# Redesigning a minibinder against an acyl carrier protein domain

The target was a bacterial phosphopantetheine binding ACP domain-containing protein.

Target sequence: MVLSEGTPDKQQLEGHLVEILHRISGADPAVITPDARLMEDIGIDSLGFYEILIEADTHFGIRIQEEQLLQFKTVGDIQSHLESLNIEVISSRTA

Starting binder sequence: SSNYFEGGGLLIDAPLEEDGEEYTLLGRVRRRKETGSYEIKVYKREDGEFTPLLDAEVDSLDEIRRRAREALSEESPEAREVFMRLLEEALAQ

The predicted pose of the binder on its target:
């Protein structure tokens, strides 16, 4: 996995995601950990999931499909998805 | 609580139809614990697209009403009336 090589992009991605989820939910950044559940632990409501779509586009240039959104349960699920797409999105843009 | 907002907030879900096309106006009002200010967000959801109409911080419920009404000025009078009625019902709780 290219993102797992400790690049600055991975650290930036993690930090941006925590900040986004903090803004959407109001939850303390300290509790926004990979194992935290989006609804039950963070407090993301139904509108909050759509806000994640908007913020992903704004901060990462990535469109998350609504179908994919419904499959996310934890912060780690979002993180993993963004990490997998970062390489794909970059390649797509250079074409 | 660890949440910076008071409670879970008030959600507004206004399903609408115009010229045979279905869409939804969505809203959320939350009060911040530390400042007492209100966050108001309004979105339009249509054909799988999610368009922000309002994203603001205001100091009063009167400003929430004013800002929501302004944000919906481009919507039909019917849509605006439905949304504002649901907003008032939510605020009255």
């Amino acid at each position: 996995m290219v993102l797992s090589e400790g690049t600055p992009d991975k650290q930036q991605l993690e930090g941006h995601l925590v900040e986004i989820l903090h803004r959407i939910s109001g939850a303390d950044p300290a509790v926004i950990t990979p194992d935290a559940r989006l609804m039950e632990d963070i407090g993301i409501d139904s509108l909050g999931f759509y806000e994640i779509l908007i913020e992903a586009d704004t901060h990462f240039g990535i469109r998350i499909q609504e179908e994919q959104l419904l499959q996310f349960k934890t912060v780690g699920d979002i993180q993993s998805h963004l990490e997998s797409l970062n390489i794909e999105v970059i390649s797509s843009r250079t074409a | 609580s660890s949440n910076y907002f008071e409670g879970g907030g008030l959600l507004i879900d206004a399903p609408l139809e115009e010229d045979g096309e279905e869409y939804t106006l969505l809203g959320r009002v939350r009060r911040r614990k530390e400042t007492g200010s209100y966050e108001i967000k309004v979105y339009k959801r249509e054909d799988g697209e999610f368009t922000p109409l309002l994203d603001a911080e205001v100091d009063s419920l009167d400003e929430i009403r004013r800002r929501a009404r302004e944000a919906l000025s481009e919507e039909s009078p019917e849509a605006r009336e439905v949304f504002m009625r649901l907003l008032e019902e939510a605020l009255a709780q």

Every structure and effect described here came from comparing computer predictions, and none was measured.

## The second strand

The first mutant carried Arg28His. On the binder's second strand, Arg28 had formed salt bridges with target Asp45 and Glu51 while resting against target Leu47. The replacement was predicted to be very harmful. The mutant could not be placed reliably on the target, probably because histidine, shorter and mostly uncharged, could not span the two acids.

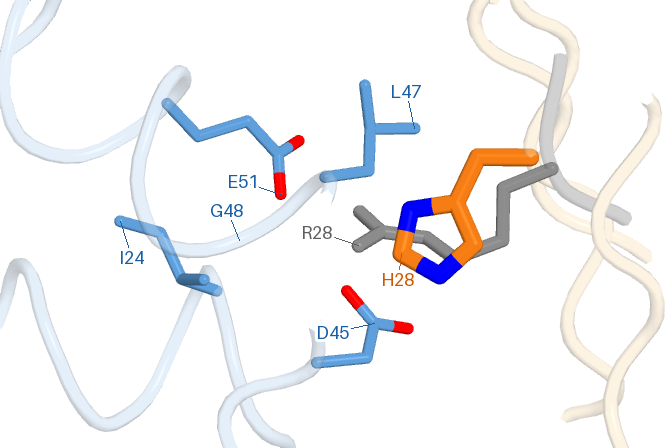
Arg28His, with the old side chain in gray, the new one in orange, and target residues including Asp45, Leu47 and Glu51 in blue. Only one of the repeated predictions is pictured each time, with dashes for its possible hydrogen bonds; the text counts only contacts that most of the models share.

Next door, Gly27Leu added a side chain where the binder had only grazed target Leu47. It was predicted to be harmless but brought no gain, so glycine stayed. The leucine found no lasting contact. Neighboring side chains on a strand point to opposite faces, so it may have pointed away from the target.

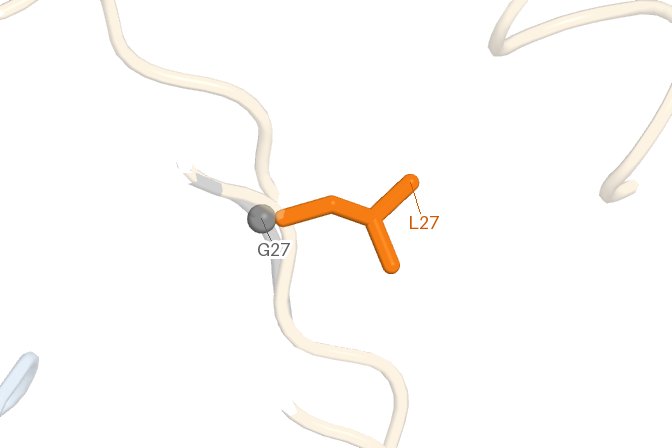
Gly27Leu, with no target residue near enough to be shown.

## The N-terminal loop and the outer strands

Asn3Ser, Glu39Arg and Phe50Ile came together. In the binder's N-terminal loop, Asn3 had hydrogen-bonded to the backbone of target Ser25. Glu39, on the third strand, had brushed target Arg23, and Phe50, on the fourth, had lain against target Leu47, Tyr50 and Ile54. The set was predicted to be highly harmful. No dependable complex emerged, and the damage could not be assigned to any one replacement.

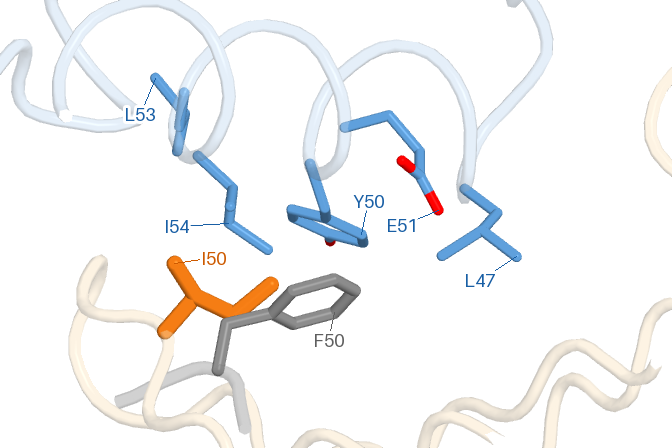
Phe50Ile beside target Leu47, Tyr50 and Ile54.

Ser2Val altered a loop residue whose backbone had hydrogen-bonded to that of target Asp28. This small change was predicted to be very harmful, leaving the binder's position uncertain. Valine has the same backbone groups, so the contact alone did not explain the result, although its branched side chain may have disfavored the loop's shape.

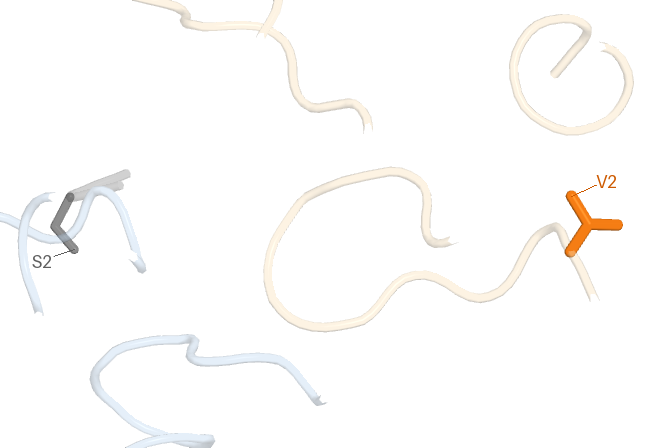
Ser2Val, with no target residue within drawing distance.

Another mutant combined Leu11Met, Arg45Met and Phe50Met. Leu11, on the first strand, had skimmed target Asp45, Ser46 and Leu47. Arg45, on the third, had formed a salt bridge with target Glu66, and Phe50 had covered the target's hydrophobic patch of Leu47, Tyr50 and Ile54. The predicted effect was harmful. Met11 settled against target Asp45 and Leu47, but the salt bridge vanished, Met50 reached only target Tyr50, and binder Asn3 lost its hydrogen bond. These losses probably outweighed the added packing.

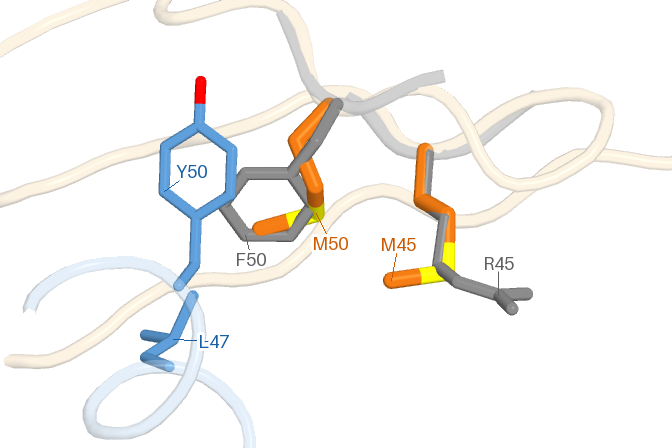
Phe50Met and Arg45Met with target Leu47 and Tyr50.

Tyr4Leu and Phe5Asp changed the loop's aromatic pair, while Arg45Glu reversed the charge facing target Glu66. Tyr4 had touched target His22, Gly26 and Asp28, with a backbone hydrogen bond to Gly26, and Phe5 had leaned on target Ser25 and Gly26. Together the replacements were predicted to be harmful, and no clear binding arrangement remained. Repulsion from Glu66 or the loss of Phe5's packing could have contributed.

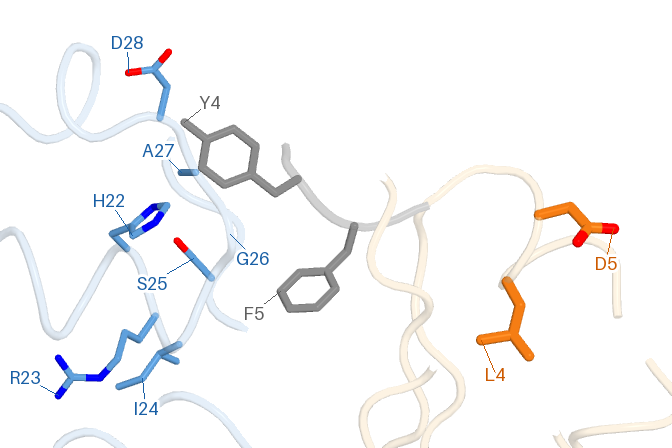
Tyr4Leu and Phe5Asp along the target stretch from His22 to Asp28.

Ser2Arg, Asn3Leu and Phe50Val replaced the two loop residues bonded to the target backbone at Asp28 and Ser25, plus the ring on the hydrophobic patch. This combination, too, was predicted to be harmful. The new contacts were uncertain, but leucine's side chain cannot form hydrogen bonds as asparagine's does, which offered one possible cause.

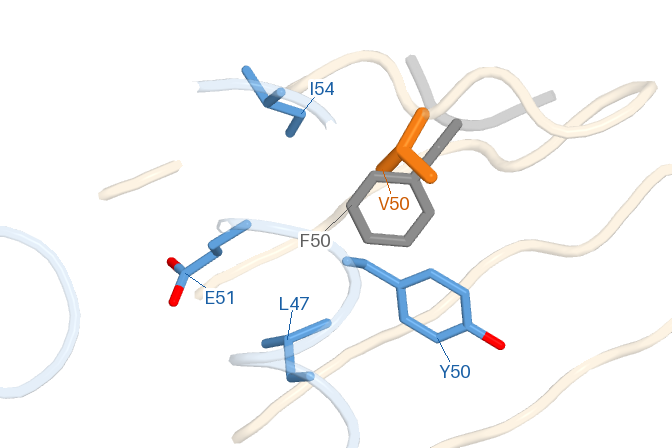
Phe50Val near target Leu47, Tyr50, Glu51 and Ile54.

## The center of the sheet and its flanking contacts

Leu26Ile, Arg28Trp and Lys41Tyr reshaped the middle of the binder's sheet. Leu26 had touched target Leu47, Arg28 had bridged target Asp45 and Glu51, and Lys41 had also paired with Glu51. The mutant was predicted to be severely harmful to binding and had no trustworthy placement. Removing two positive charges opposite an acidic surface was the likeliest reason.

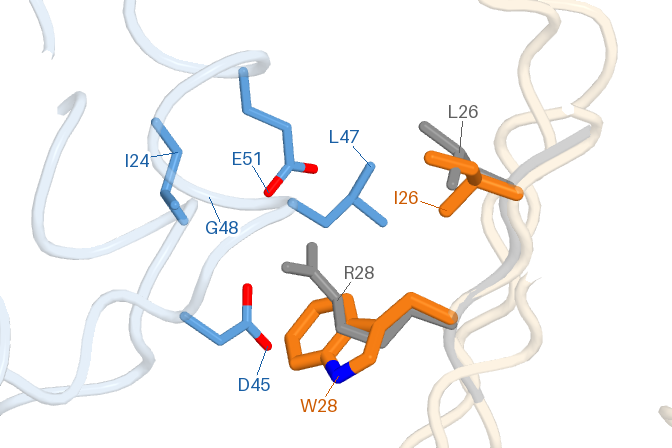
Arg28Trp and Leu26Ile opposite target Asp45, Leu47 and Glu51.

Tyr43Asn changed a single third-strand residue, which had lain across target Leu47, Glu51 and Ile54 and hydrogen-bonded to Glu51. It was predicted to be harmful, and the complex became poorly defined. Tyrosine offers a ring for packing and a hydroxyl for the acid, and asparagine was probably too short to do either job.

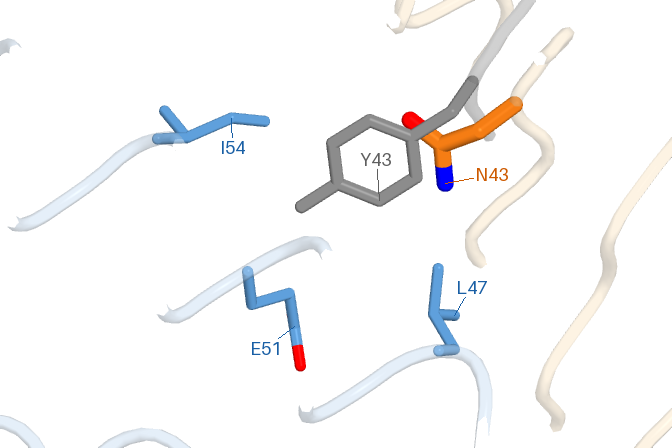
Tyr43Asn with target Leu47, Glu51 and Ile54.

Ser2Asp and Tyr4Phe, at the loop's contacts with target His22, Gly26 and Asp28, were joined by Arg30Val. From the second strand, Arg30 had hydrogen-bonded to the backbone of target Ile24. The three were predicted to be very harmful, and the binder found no convincing position. Valine could not supply arginine's bond, and Asp2 may have been repelled by target Asp28, but neither effect was isolated.

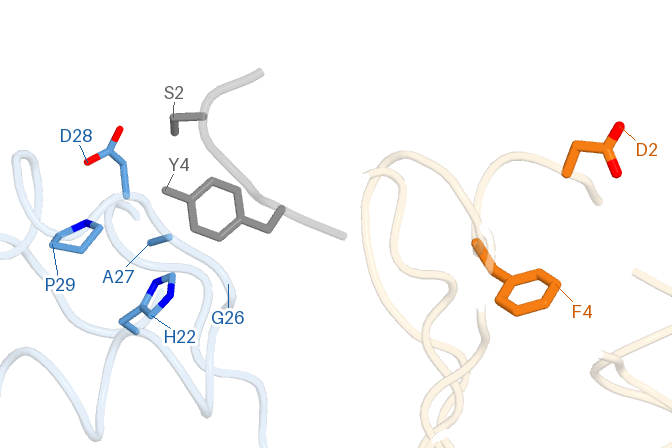
Tyr4Phe and Ser2Asp near target His22, Gly26 and Asp28.

The next mutant carried Asn3Leu, Leu26Asp and Phe50Tyr, at residues that had contacted the target's Ser25, Leu47 and hydrophobic patch, respectively. Its predicted effect was strongly harmful. No reliable contacts could be read, though placing a charged aspartate against target Leu47 and giving up Asn3's hydrogen bond were both plausible costs.

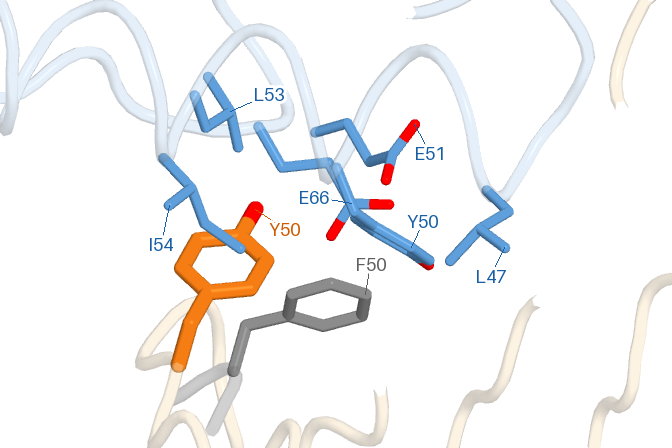
Phe50Tyr among target Leu47, Tyr50, Ile54 and Glu66.

Asn3Gln and Tyr4Leu changed the loop where it met target His22, Ser25, Gly26 and Asp28, while Tyr43Val removed the ring over target Leu47, Glu51 and Ile54. The set was predicted to be very harmful and gave no well-defined complex. The result fitted the earlier cost of losing Tyr43, although the loop replacements may have added to it. The starting sequence remained the best design so far.

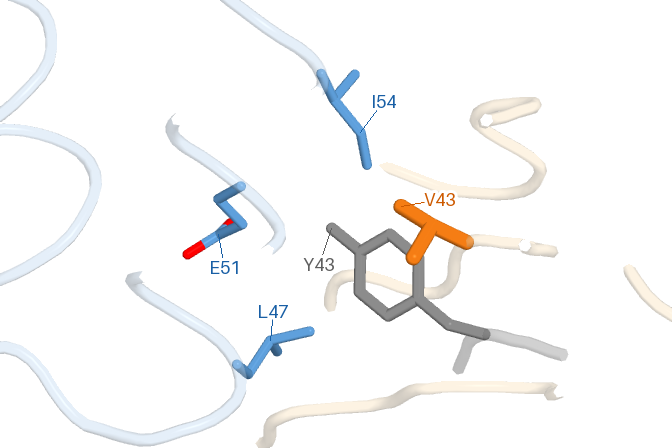
Tyr43Val facing target Leu47, Glu51 and Ile54.

## Around target His22 and the hydrophobic patch

Tyr4Glu, on its own, put an acid in place of the loop ring that had touched target His22, Gly26 and Asp28. It was predicted to be very helpful, and this mutant became the best design so far. Glu4 kept the backbone bond to Gly26, lay against His22 and Gly26, and added a hydrogen bond to His22. Elsewhere, binder Leu26 gained contact with target Tyr50. The benefit may have come from the new bond, or from a better seating of the binder once the bulky ring was gone.

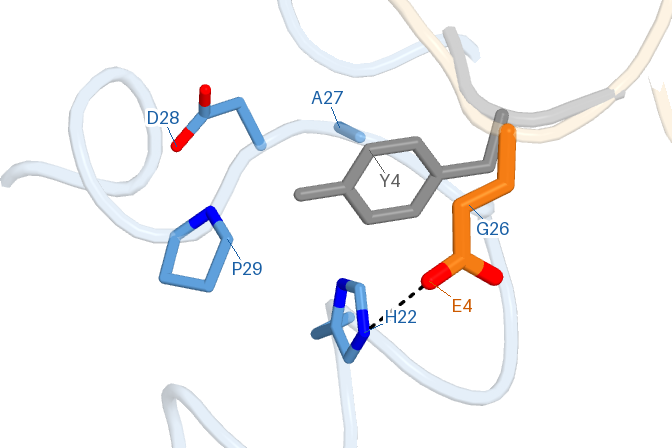
Tyr4Glu beside target His22, Gly26 and Asp28.

Onto that design went Leu26Met, Phe50Val and Ala71Gly. Leu26 had touched target Leu47 and Tyr50, Phe50 had touched both of those and Ile54, and Ala71, in the binder's first helix, had no stable contact. The combination was predicted to be helpful, and all three were carried forward. Met26 kept both partners, Val50 kept target Tyr50 and Ile54 but not Leu47, and Gly71 stayed out of the interface. The contacts did not explain the gain, though flexible methionine and compact valine may have fitted the patch better together. Phe50Val had also appeared in a harmful mutant, a reminder that a combination's result says little about each member.

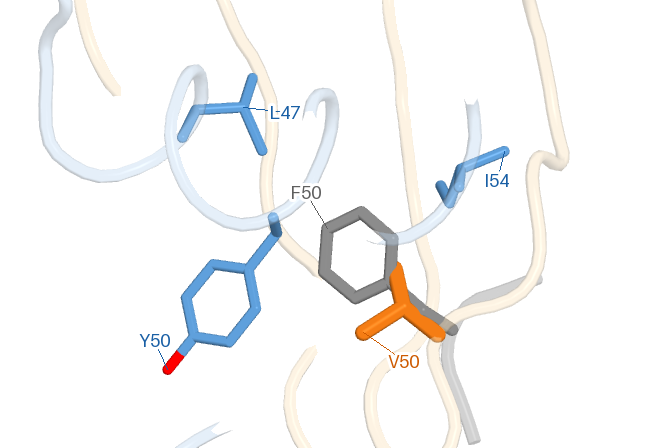
Phe50Val with target Leu47, Tyr50 and Ile54.

Glu4Val then replaced the glutamate that had bonded to target His22 and Gly26. Compared with the best design so far, it was predicted to be harmless, with no advantage, and Glu4 was retained. Val4 lost the His22 contacts but kept the packing and backbone bond at Gly26. The His22 bond therefore seemed dispensable, suggesting that the earlier gain owed more to removing tyrosine.

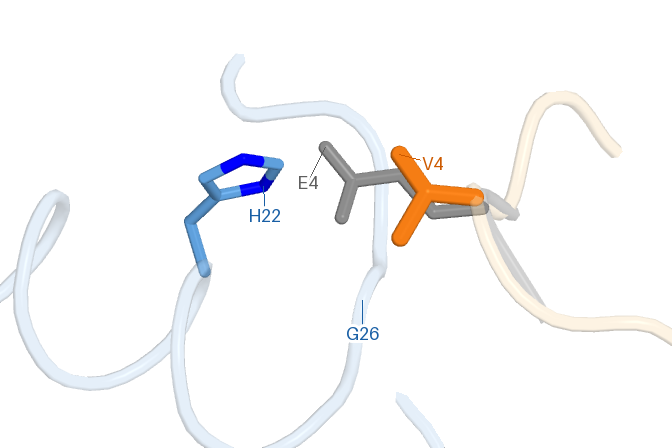
Glu4Val next to target His22 and Gly26.

## The rim of the interface

Glu4Val appeared again at the contact with target His22 and Gly26, now with Glu49Asp and Pro52Arg at two fourth-strand positions that had lacked regular target partners. The predicted effect was neutral, and none was kept. Val4 behaved as before, while Asp49 formed a salt bridge with target Arg63 and Arg52 formed one with target Glu55. Such peripheral pairs may have added little because water competes well for exposed charges.

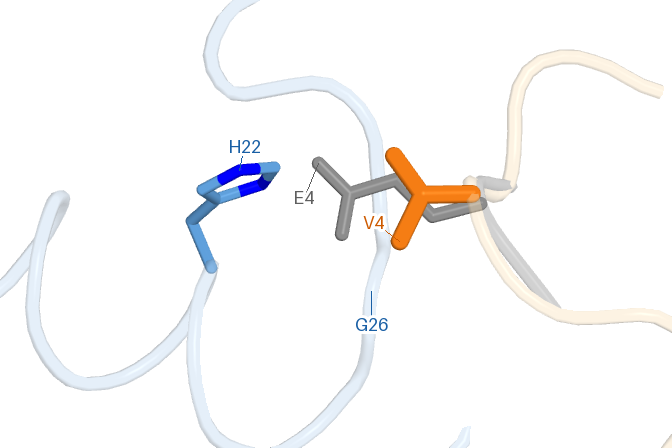
Glu4Val in the triple mutant, with target His22 and Gly26.

Gly9Pro put a rigid residue at a binder loop position that had made no consistent target contact. It was predicted to be harmless but no better, and was not adopted. Pro9 rested on target Asp45, and binder Glu49 gained a salt bridge with target Arg63. These extra contacts apparently contributed little.

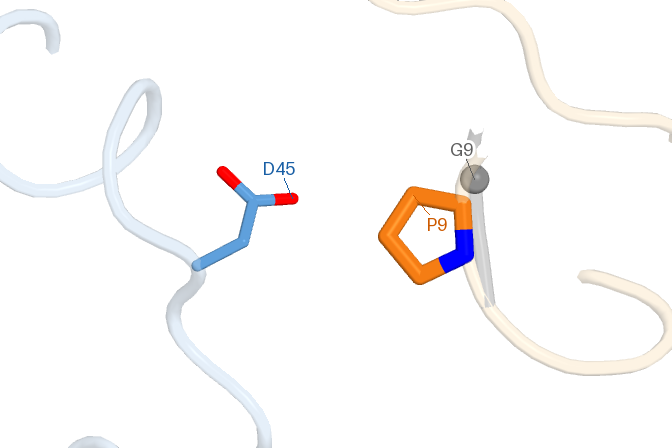
Gly9Pro beside target Asp45.

## The interface as a whole

The best design overall carried Tyr4Glu, Leu26Met, Phe50Val and Ala71Gly. It was predicted to be far better than the starting binder, with a confidently modelled interface.

Final binder sequence: SSNEFEGGGLLIDAPLEEDGEEYTLMGRVRRRKETGSYEIKVYKREDGEVTPLLDAEVDSLDEIRRRAREGLSEESPEAREVFMRLLEEALAQ

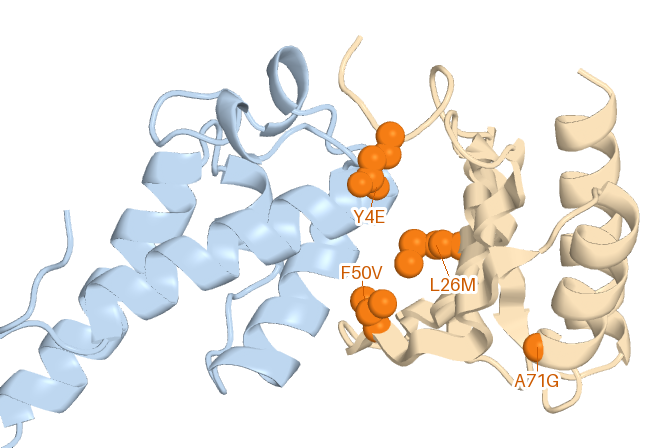
The final complex, with the target in pale blue, the binder in pale orange, and side chains that differ from the start as orange spheres.

On the binder's sheet, the predictions favored long, positive side chains facing the target's acids: Arg28 for Asp45 and Glu51, Lys41 for Glu51, and Arg45 for Glu66. They also favored Tyr43, whose ring and hydroxyl served hydrophobic and acidic partners at once. Single replacements supported Arg28 and Tyr43, whereas the evidence for Lys41 and Arg45 came only from combinations. The target's Leu47, Tyr50 and Ile54 were best matched by nonpolar residues at binder positions 26 and 50, with methionine and valine in the best design.

Along the target backbone from Ile24 to Gly26, the favored designs kept hydrogen bonds from binder Asn3, Arg30 and the backbone of position 4, together with packing from Phe5. Glutamate was preferred to tyrosine at position 4, and valine served about as well as glutamate. The predictions argued against shortening binder Arg28 or Tyr43, putting valine in place of Ser2 and, less directly, placing acids opposite target Leu47 or Glu66. Extra salt bridges at the rim brought no predicted benefit.